# An antibody Fv against a BON domain-containing protein

The target is a BON domain-containing protein from Planctomycetota: MPLVIADSTPDNLCRRIEASIQRVVEVHDFSCSVEDGKLILRGQVESRDDALMCVVVARSVPGVETIVSDIKVLG

The starting Fv, numbered sequentially along each chain, is: VH: EVQLVESGAEVKKPGSSVKVSCKASGDSFRRLILSWVRQAPGQGLEWMGGILALSEATNYAQKFQGRVTITADESTSTAYMELSSLRSEDTAVYYCARARVFEASGGTYILTIDVWGQGTTVTVSS VL: QSALTQPASVSGSLGQSVTISCTGSSSDIGRYNFVSWYQQHPGKAPNLMIYDTNRASGVSNRFSGSKSGNTASLTISGLQAEDEADYYCSSDMRGLRNVFGGGTKLTVL

Here is the predicted structure of the unmutated complex.
């Protein structure tokens, strides 16, 4: 088995989150940052269900604590 | 309109394992968060673990860590919960359940179970 | 400790109101941890009644939820015979995790 080194730096965490989200949800102008211990999601999606799925996916990534979503629903 | 149908009742010996299936319908399987909750006779509800079907990311309650494995098979829209090293105390009804995220007060989010399977009775006896 | 504490039982007369409490630590119930409430009749799967302070679809407005500090409360007004059931609180946790309280048996007198 390969050695897996947990990488919880903000940039690596956000890259994993973005990759996971884009597999499930089409998100336009996605960005992710960690500010004051909170994970901030931004972008635009086509439905409220898609916005909530972004939160679900982010919650599932190891190292995530508190999520604040600023993802907007188009239309 | 998500529906969850679990496999039939099981009778098991101590020390063995049980694997309960949960077939989901009515929504995209890969978008589902599936949880397993058990209830021993006359007792309360006990969360065991959950899986996001898309990524197969899992979280387990500490009590069951090392004995429980939850998996998902998108090709059959079916999740599985396997509990090993069974003891008489594991006699319970095992529920498969769908969790989802809703908006909560203050512009935040809550993860809550809103759809339940019918439950699978597992009896562990010598 | 992730235990949620509920009273073992509560009772009320037809037409009255009752409140069931659910108390946890700040990591179980707090600013970013919210409570759901479930009703369970004998031999049945639980039903979602309340998530945070919102009623689930089809749930009577006689049911309401609130939170103050580290205590969430379920209030049932205008008690009816069919309200006699077990009630569980559940707190969402980090990840995909949930935890349940021990449950409260409601008896309608």
């Amino acid at each position: 088995m390969p050695l897996v080194i947990a990488d919880s730096t903000p940039d690596n965490l956000c890259r994993r989150i973005e990759a996971s989200i884009q597999r499930v949800v089409e998100v336009h102008d996605f960005s992710c940052s960690v500010e004051d211990g909170k994970l901030i999601l931004r972008g635009q999606v086509e439905s409220r269900d898609d916005a909530l799925m972004c939160v679900v996916v982010a919650r599932s990534v190891p190292g995530v604590e508190t999520i604040v979503s600023d993802i907007k629903v188009l239309g | 309109e998500v529906q969850l149908v679990e496999s039939g009742a099981e009778v098991k010996k101590p020390g063995s394992s049980v694997k309960v299936s949960c077939k989901a319908s009515g929504d995209s399987f890969r978008r589902l968060i599936l949880s397993w909750v058990r209830q021993a006779p006359g007792q309360g509800l006990e969360w065991m673990g959950g899986i996001l079907a898309l990524s197969e990311a899992t979280n387990y309650a500490q009590k069951f860590q090392g004995r429980v494995t939850i998996t998902a098979d998108e090709s059959t829209s079916t999740a599985y919960m396997e509990l090993s090293s069974l003891r008489s105390e594991d006699t319970a009804v095992y529920y498969c359940a769908r969790a989802r995220v809703f908006e909560a007060s203050g512009g935040t989010y809550i993860l809550t179970i809103d759809v339940w399977g019918q439950g699978t009775t597992v009896t562990v006896s010598s | 400790q992730s235990a949620l504490t509920q009273p073992a039982s509560v009772s009320g007369s037809l037409g009255q109101s009752v409140t069931i409490s659910c108390t946890g630590s700040s990591s179980d119930i707090g600013r970013y941890n919210f409570v759901s409430w479930y009703q369970q009749h004998p031999g049945k799967a639980p039903n979602l009644m309340i998530y945070d302070t919102n009623r689930a679809s089809g749930v009577s407005n006689r049911f309401s939820g609130s939170k103050s500090g580290n205590t969430a409360s379920l209030t049932i007004s205008g008690l009816q015979a069919e309200d006699e059931a077990d009630y569980y609180c559940s707190s969402d946790m980090r990840g995909l995790r949930n935890v349940f309280g021990g449950g409260t048996k409601l008896t309608v007198l």

All structures and outcomes here are computed predictions, untested by experiment.

## The Arg59 region and the neighbouring strand

The first mutant combines VH S55L+V101A with VL M93L+G95Q. Initially, VH Ser55 grazes target Arg23, VH Val101 rests on target Val55 and Val56, and both VL residues hydrogen-bond through their backbones to target Arg59. The modelled interface improves, and this mutant becomes the reference for further changes.

The pose shifts. VL Gln95 pairs backbones with target Arg59 and reaches Pro62 and the Val64 backbone, while VH Tyr109 pairs backbones with target Ile67. These additions may outweigh a lost salt bridge to target Arg48.

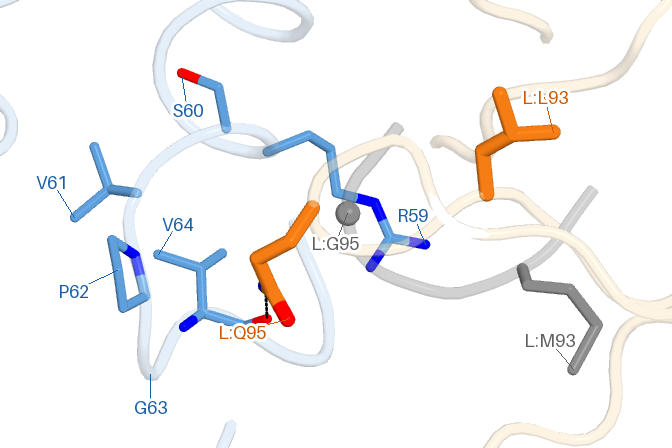
VL G95Q+M93L beside target Arg59, Pro62 and Val64, with old side chains gray, new ones orange and target residues blue. Each close-up shows one of several predicted models, with close polar atoms joined by dashes; the discussion ignores those that don't recur across predictions.

Next come VH R31D+I110V and VL L93G+Q95R. VH Arg31 forms a salt bridge with target Asp50, VH Ile110 and VL Leu93 skim target Arg59, and VL Gln95 holds the target's Pro62 loop. Predicted affinity is far lower. No reliable pose emerges, so charge repulsion at target Asp50 and Arg59 is only a possible cause.

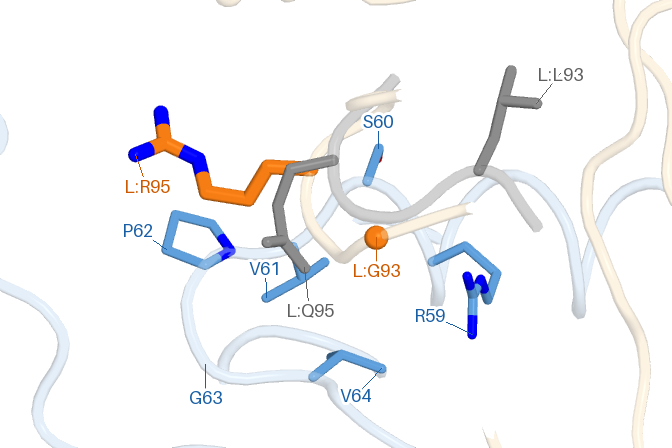
VL Q95R+L93G with target Arg59 through Val64.

VH T108I and VL R94G alter a contact with target Thr66 and a glancing one with Arg59. The pair is expected to enhance affinity greatly and is carried forward. VH Ile108 still meets target Thr66, and new hydrogen bonds join VH Gly107, VH Tyr109 and VL Asp92 to target Ser69, Arg48 and Arg59, respectively. More nonpolar surface against the strand, or less positive charge near target Arg59, could be responsible.

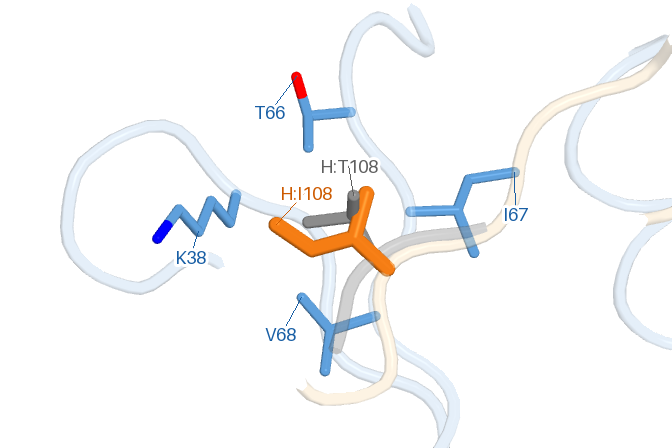
VH T108I near target Lys38, Thr66 and Val68.

VH I108T and VL Q95G restore starting residues where the reference touches target Thr66 and Pro62. The modelled interface deteriorates. VH Thr108 bonds to the target's Ile67 backbone, but contacts with target Pro62 and Leu52 disappear, as do the bonds to Ser69 and Arg48. Looser seating along the strand is a plausible cause.

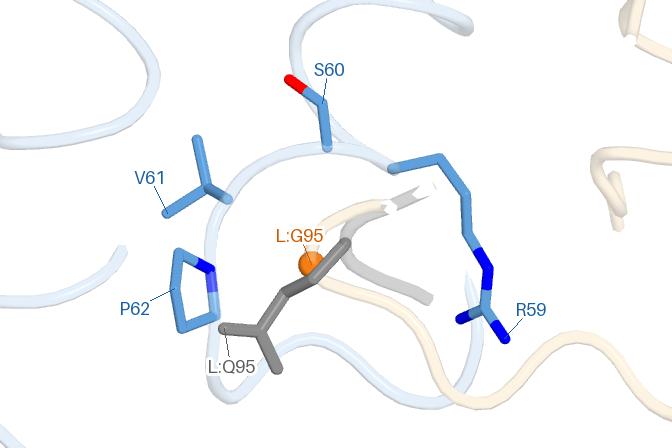
VL Q95G near target Arg59 and Pro62.

## The helix from Asp50 to Arg59

VH R31H+L111I with VL R31M replaces the arginines paired with target Asp50 and Glu65, and a leucine lying on target Val56 and Arg59. Predicted affinity is about the same, and the reference stays. Both salt bridges vanish, while VH His31 still touches target Met53 and VH Ile111 keeps the leucine's partners. The bridges may contribute little, as is common for exposed ion pairs.

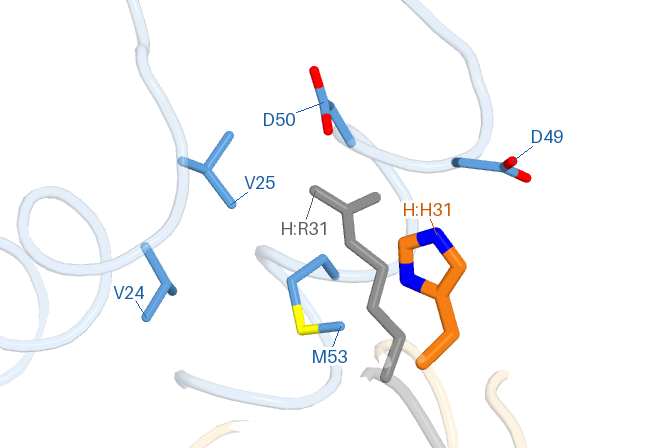
VH R31H beside target Asp50 and Met53.

VH L111H and VL G94Y change that same leucine and a glycine that scarcely reaches target Arg59. The modelled interface holds level, and neither change is kept. VH His111 hydrogen-bonds to target Arg59, and VL Tyr94 spreads over target Val64 through Ile67. VH Tyr109 loses its bonds to target Arg48 and Ile67, perhaps cancelling the gains.

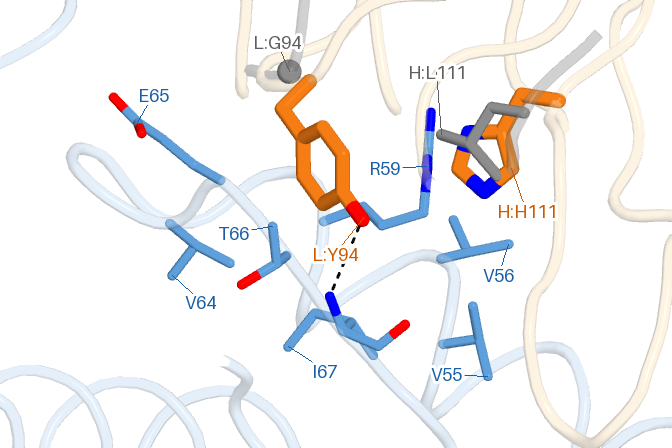
VL G94Y and VH L111H around target Val56, Arg59 and Ile67.

In VH I33A+L54I+T112A, the old isoleucine touches target Val56, the leucine touches target Val24 and Met53, and the threonine has no lasting partner. This mutant is predicted to strengthen binding and becomes the reference. VH Ala33 only brushes target Val56 and VH Ile54 retains target Val24, while VH Leu52 and VH Leu55 settle onto target Val57 and Arg23. Reduced bulk may let these neighbours fit better, though no single change can be credited.

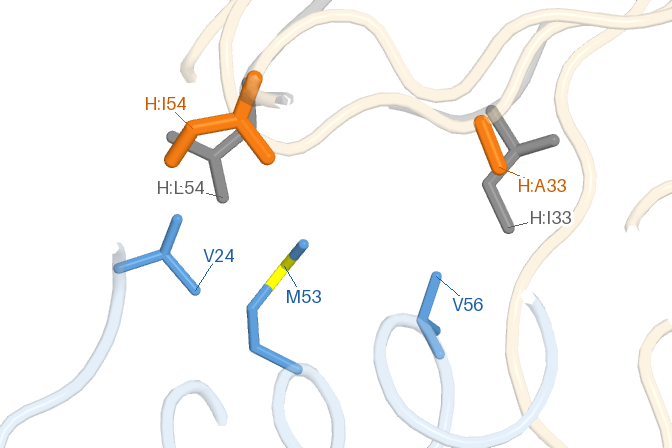
VH L54I+I33A facing target Val24, Met53 and Val56.

VH R31K with VL Q95G revisits the partners of target Asp50 and the Pro62 loop. Predicted affinity hardly moves, so the reference stands. VH Lys31 touches target Met53 without the salt bridge, and VL Gly95 keeps only the backbone pairing with target Arg59. A restored bond between VH Gly107 and target Ser69 may compensate.

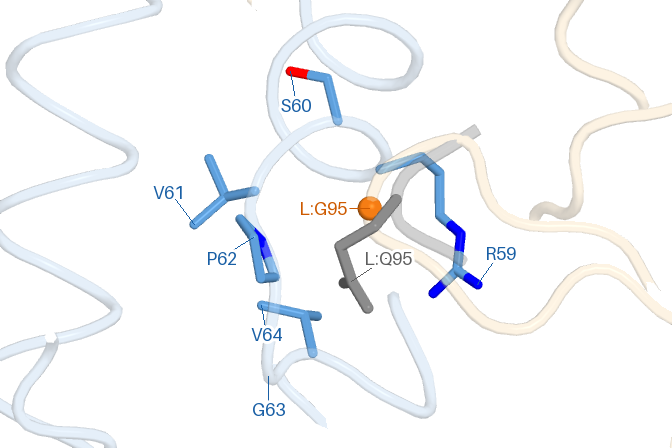
VL Q95G alongside target Arg59 through Val64.

## Between the helix and the strand

VH Y109I+L111R accompanies VL Y32W+G94A. VH Tyr109 spans target Val55, Ile67 and Ser69, VL Tyr32 hydrogen-bonds to target Asp36, and the other two residues adjoin target Arg59. The set is expected to reduce affinity. VH Ile109 lacks the backbone pairing with target Ile67, VL Trp32 lacks the bonds to target Asp36, and VH Arg111 brings positive charge close to target Arg59. Any of these could contribute.

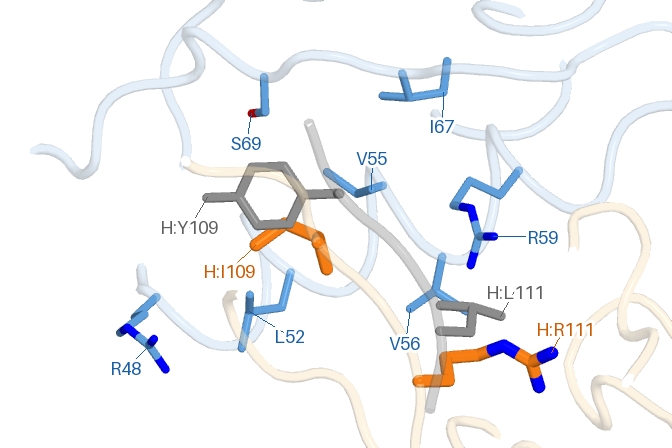
VH Y109I+L111R near target Val55, Arg59 and Ile67.

VH I108L+L111N changes the isoleucine on target Lys38 and Thr66 and the leucine on target Arg59. The modelled interface deteriorates sharply. VH Leu108 moves to target Val68, VH Asn111 hardly reaches the helix, and VL Asp92 loses its backbone bond to target Arg59. Side-chain shape and reach appear to matter here.

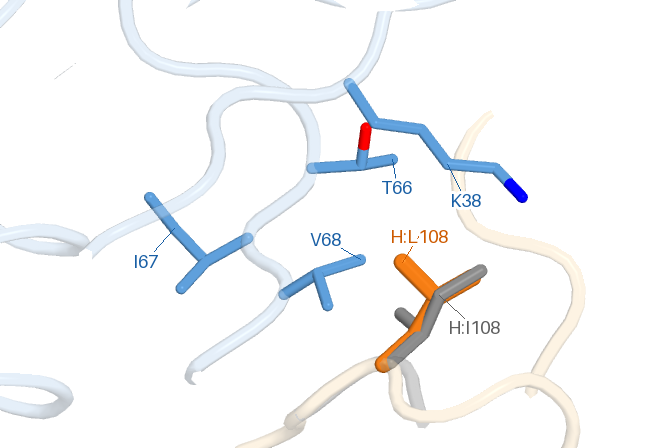
VH I108L beside target Lys38, Thr66 and Val68.

With VH R31L+A33L+A101I+G107Y, the affected contacts are the bridge to target Asp50, packing against Val55, and light touches on Val56 and the strand. Predicted affinity falls steeply. VH Ile101 adds target Val56, VH Tyr107 meets target Val68, and VH Arg30 takes over the bridge. However, target Arg59 loses VH Leu111 and the VL Asp92 backbone bond, suggesting that added bulk displaces the loops.

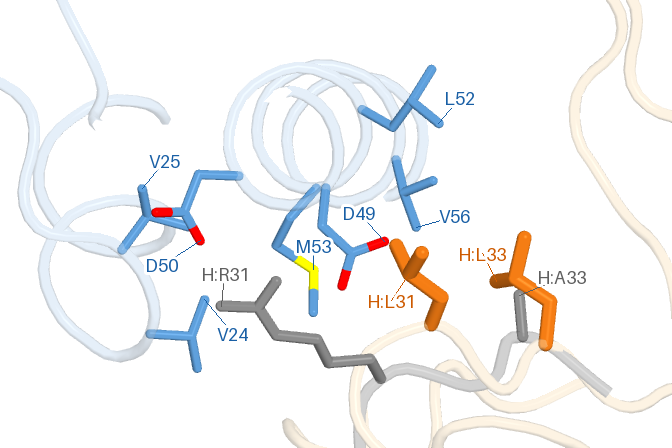
VH R31L+A33L opposite target Asp50, Met53 and Val56.

VH A33I+A101V+I108T+A112V replaces alanines near target Val56 and Val55, the isoleucine on target Lys38 and Thr66, and an alanine without steady contact. It is predicted to weaken binding greatly. VH Ile33 and VH Val101 both press on target Val56, while VH Thr108 misses target Lys38. Crowding at the helix and thinner strand coverage may both count.

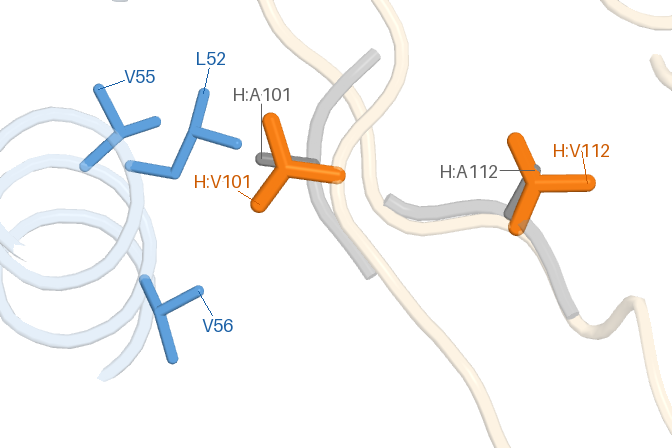
VH A101V+A112V with target Leu52, Val55 and Val56.

## The Asp36 loop and the helical face

VL Y32F+L93E removes the hydroxyl of the tyrosine bonded to target Asp36 and replaces a leucine grazing target Arg59. Predicted affinity is essentially unchanged, and the reference remains. VL Phe32 has no steady contact and VL Glu93 forms no salt bridge, while VH Gly107 regains its bond to target Ser69. The bonds to target Asp36 seem dispensable.

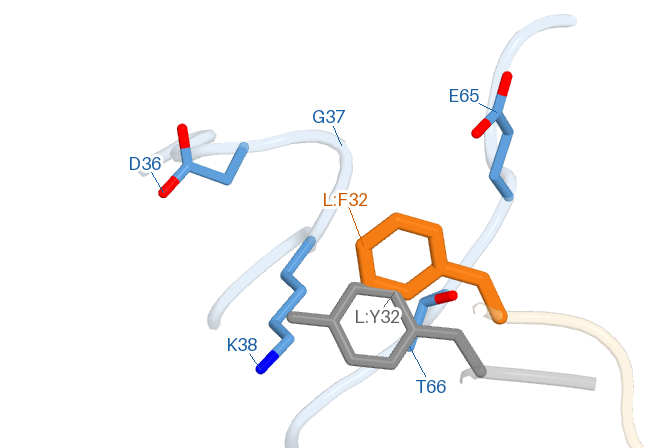
VL Y32F near target Asp36, Lys38 and Thr66.

VH L55Y+A101W+Y109K and VL Q95M alter the partners of target Arg23, Val55, Ile67 and Pro62, respectively. A large reduction in affinity is expected. The pose is too uncertain to assign contacts, although tryptophan may simply overfill the alanine's space.

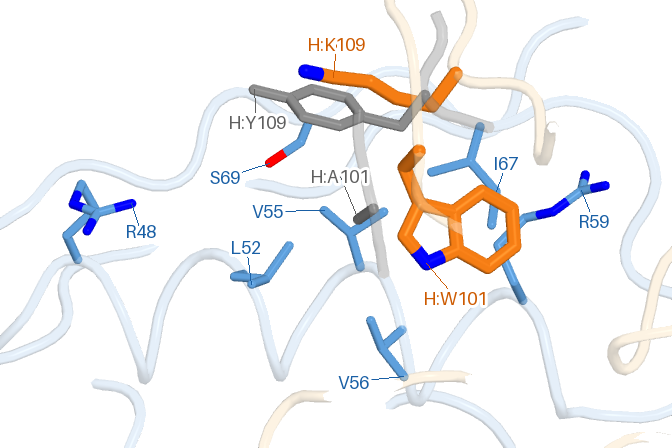
VH Y109K+A101W with target Val55, Ile67 and Ser69.

VH R31V+L111V with VL L96F changes residues that meet target Asp50 and Met53, Arg59, and Ser60. Predicted affinity is lower. All three replacements keep their packing partners, but the bridge to target Asp50 goes, and VH Leu55 leaves target Arg23. Since other mutants tolerate losing that bridge, the contacts explain this result only partly.

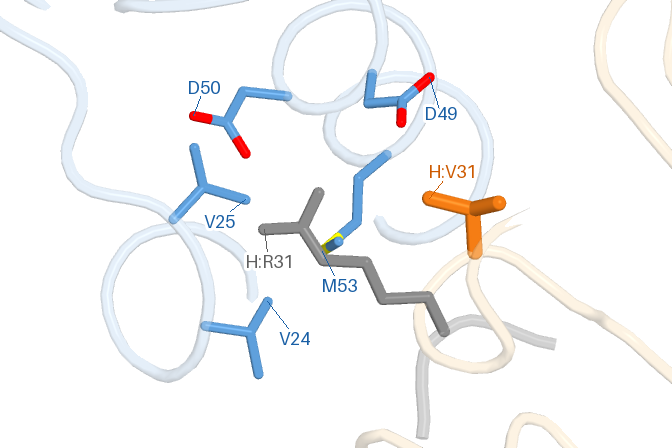
VH R31V beside target Asp50 and Met53.

## Charges around the strand and helix

VH R31P+I108F+Y109E and VL D92N replace both VH residues lying along the strand, plus the salt-bridge partners of target Asp50 and Arg59. The modelled interface deteriorates severely. VH Phe108 and VH Glu109 maintain strand contact and VL Asn92 still hydrogen-bonds to target Arg59, but both bridges are gone. Lost charge pairing or proline's backbone restriction may be to blame.

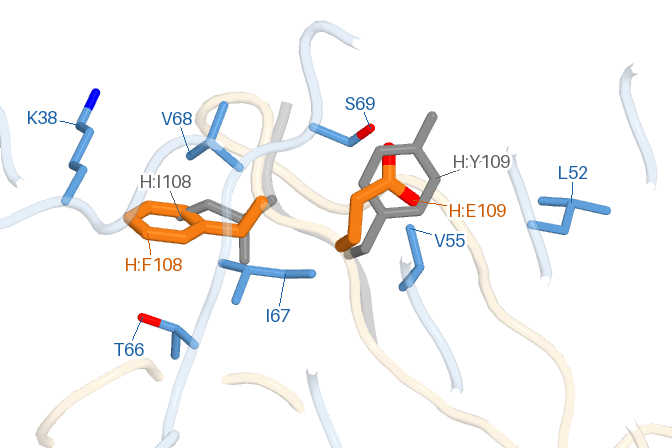
VH Y109E+I108F along target Thr66 through Ser69.

VH R31D+I54L with VL Q95R changes the contacts with target Asp50, Val24 and the Pro62 loop. Binding is predicted to weaken markedly. VH Leu54 keeps target Val24, but VH Asp31 cannot bridge to target Asp50, and VL Arg95 lacks the bonds to the target's Val61 and Val64 backbones. Similar losses are tolerated with lysine and glycine, so the new charges themselves may be unfavourable.

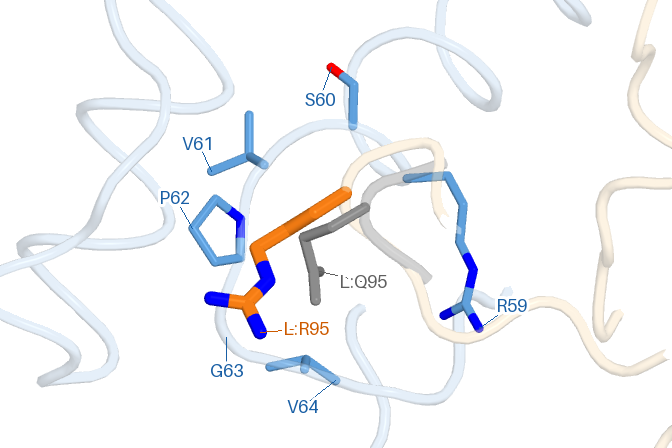
VL Q95R near target Arg59, Pro62 and Val64.

VH A101V+I108F+Y109D and VL D92E alter the partners of target Val55, the strand and Arg59. Predicted affinity stays comparable, and the changes are not adopted. VH Val101 adds target Leu52, VH Phe108 adds target Val68, VH Asp109 preserves backbone pairing with target Ile67, and VL Glu92 retains the bridge to target Arg59. Keeping these polar links may make the tyrosine ring replaceable.

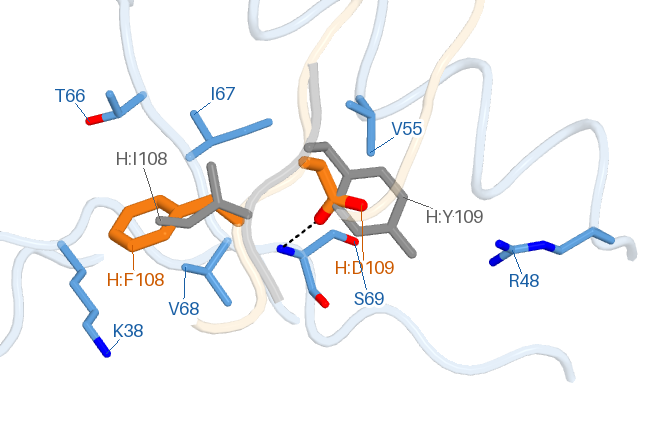
VH Y109D+I108F beside target Lys38, Val55 and Ile67.

## The whole interface

The best design carries VH I33A+L54I+S55L+V101A+T108I+T112A and VL M93L+R94G+G95Q. Its interface is confidently modelled, and its predicted affinity is far higher than at the start.

Its sequence is: VH: EVQLVESGAEVKKPGSSVKVSCKASGDSFRRLALSWVRQAPGQGLEWMGGILAILEATNYAQKFQGRVTITADESTSTAYMELSSLRSEDTAVYYCARARAFEASGGIYILAIDVWGQGTTVTVSS VL: QSALTQPASVSGSLGQSVTISCTGSSSDIGRYNFVSWYQQHPGKAPNLMIYDTNRASGVSNRFSGSKSGNTASLTISGLQAEDEADYYCSSDLGQLRNVFGGGTKLTVL

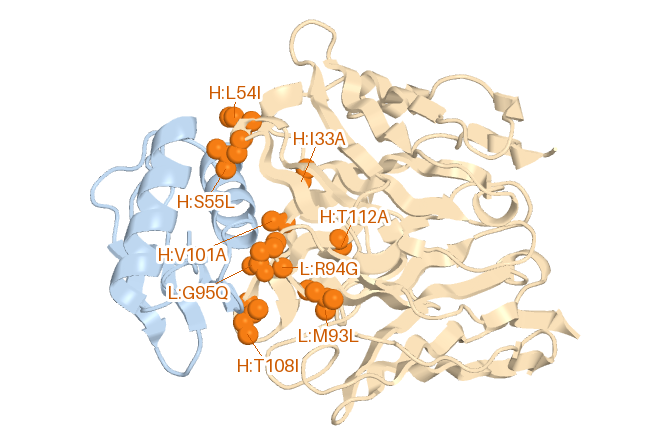
The final complex, with the target pale blue, the binder pale orange and changed side chains as orange spheres.

The predictions favour a binder that holds both the target's strand and its Arg59. On the strand, this means isoleucine at VH 108 against target Lys38 and Thr66, and a residue at VH 109 that pairs backbones with target Ile67. Around target Arg59, it means an acid at VL 92 and leucine or a similarly sized residue at VH 111. Glutamine at VL 95 extends contact to the adjoining loop, though glycine can be tolerated.

Against the helices, the models prefer small residues at VH 33 and 101 beside aliphatic ones at VH 52, 54 and 55, with arginine, lysine or histidine at VH 31. They disfavour heavy bulk at VH 101, threonine at VH 108, aspartate at VH 31, and arginine at VH 111 or VL 95. Every mutant combines several changes, so each of these preferences remains an inference.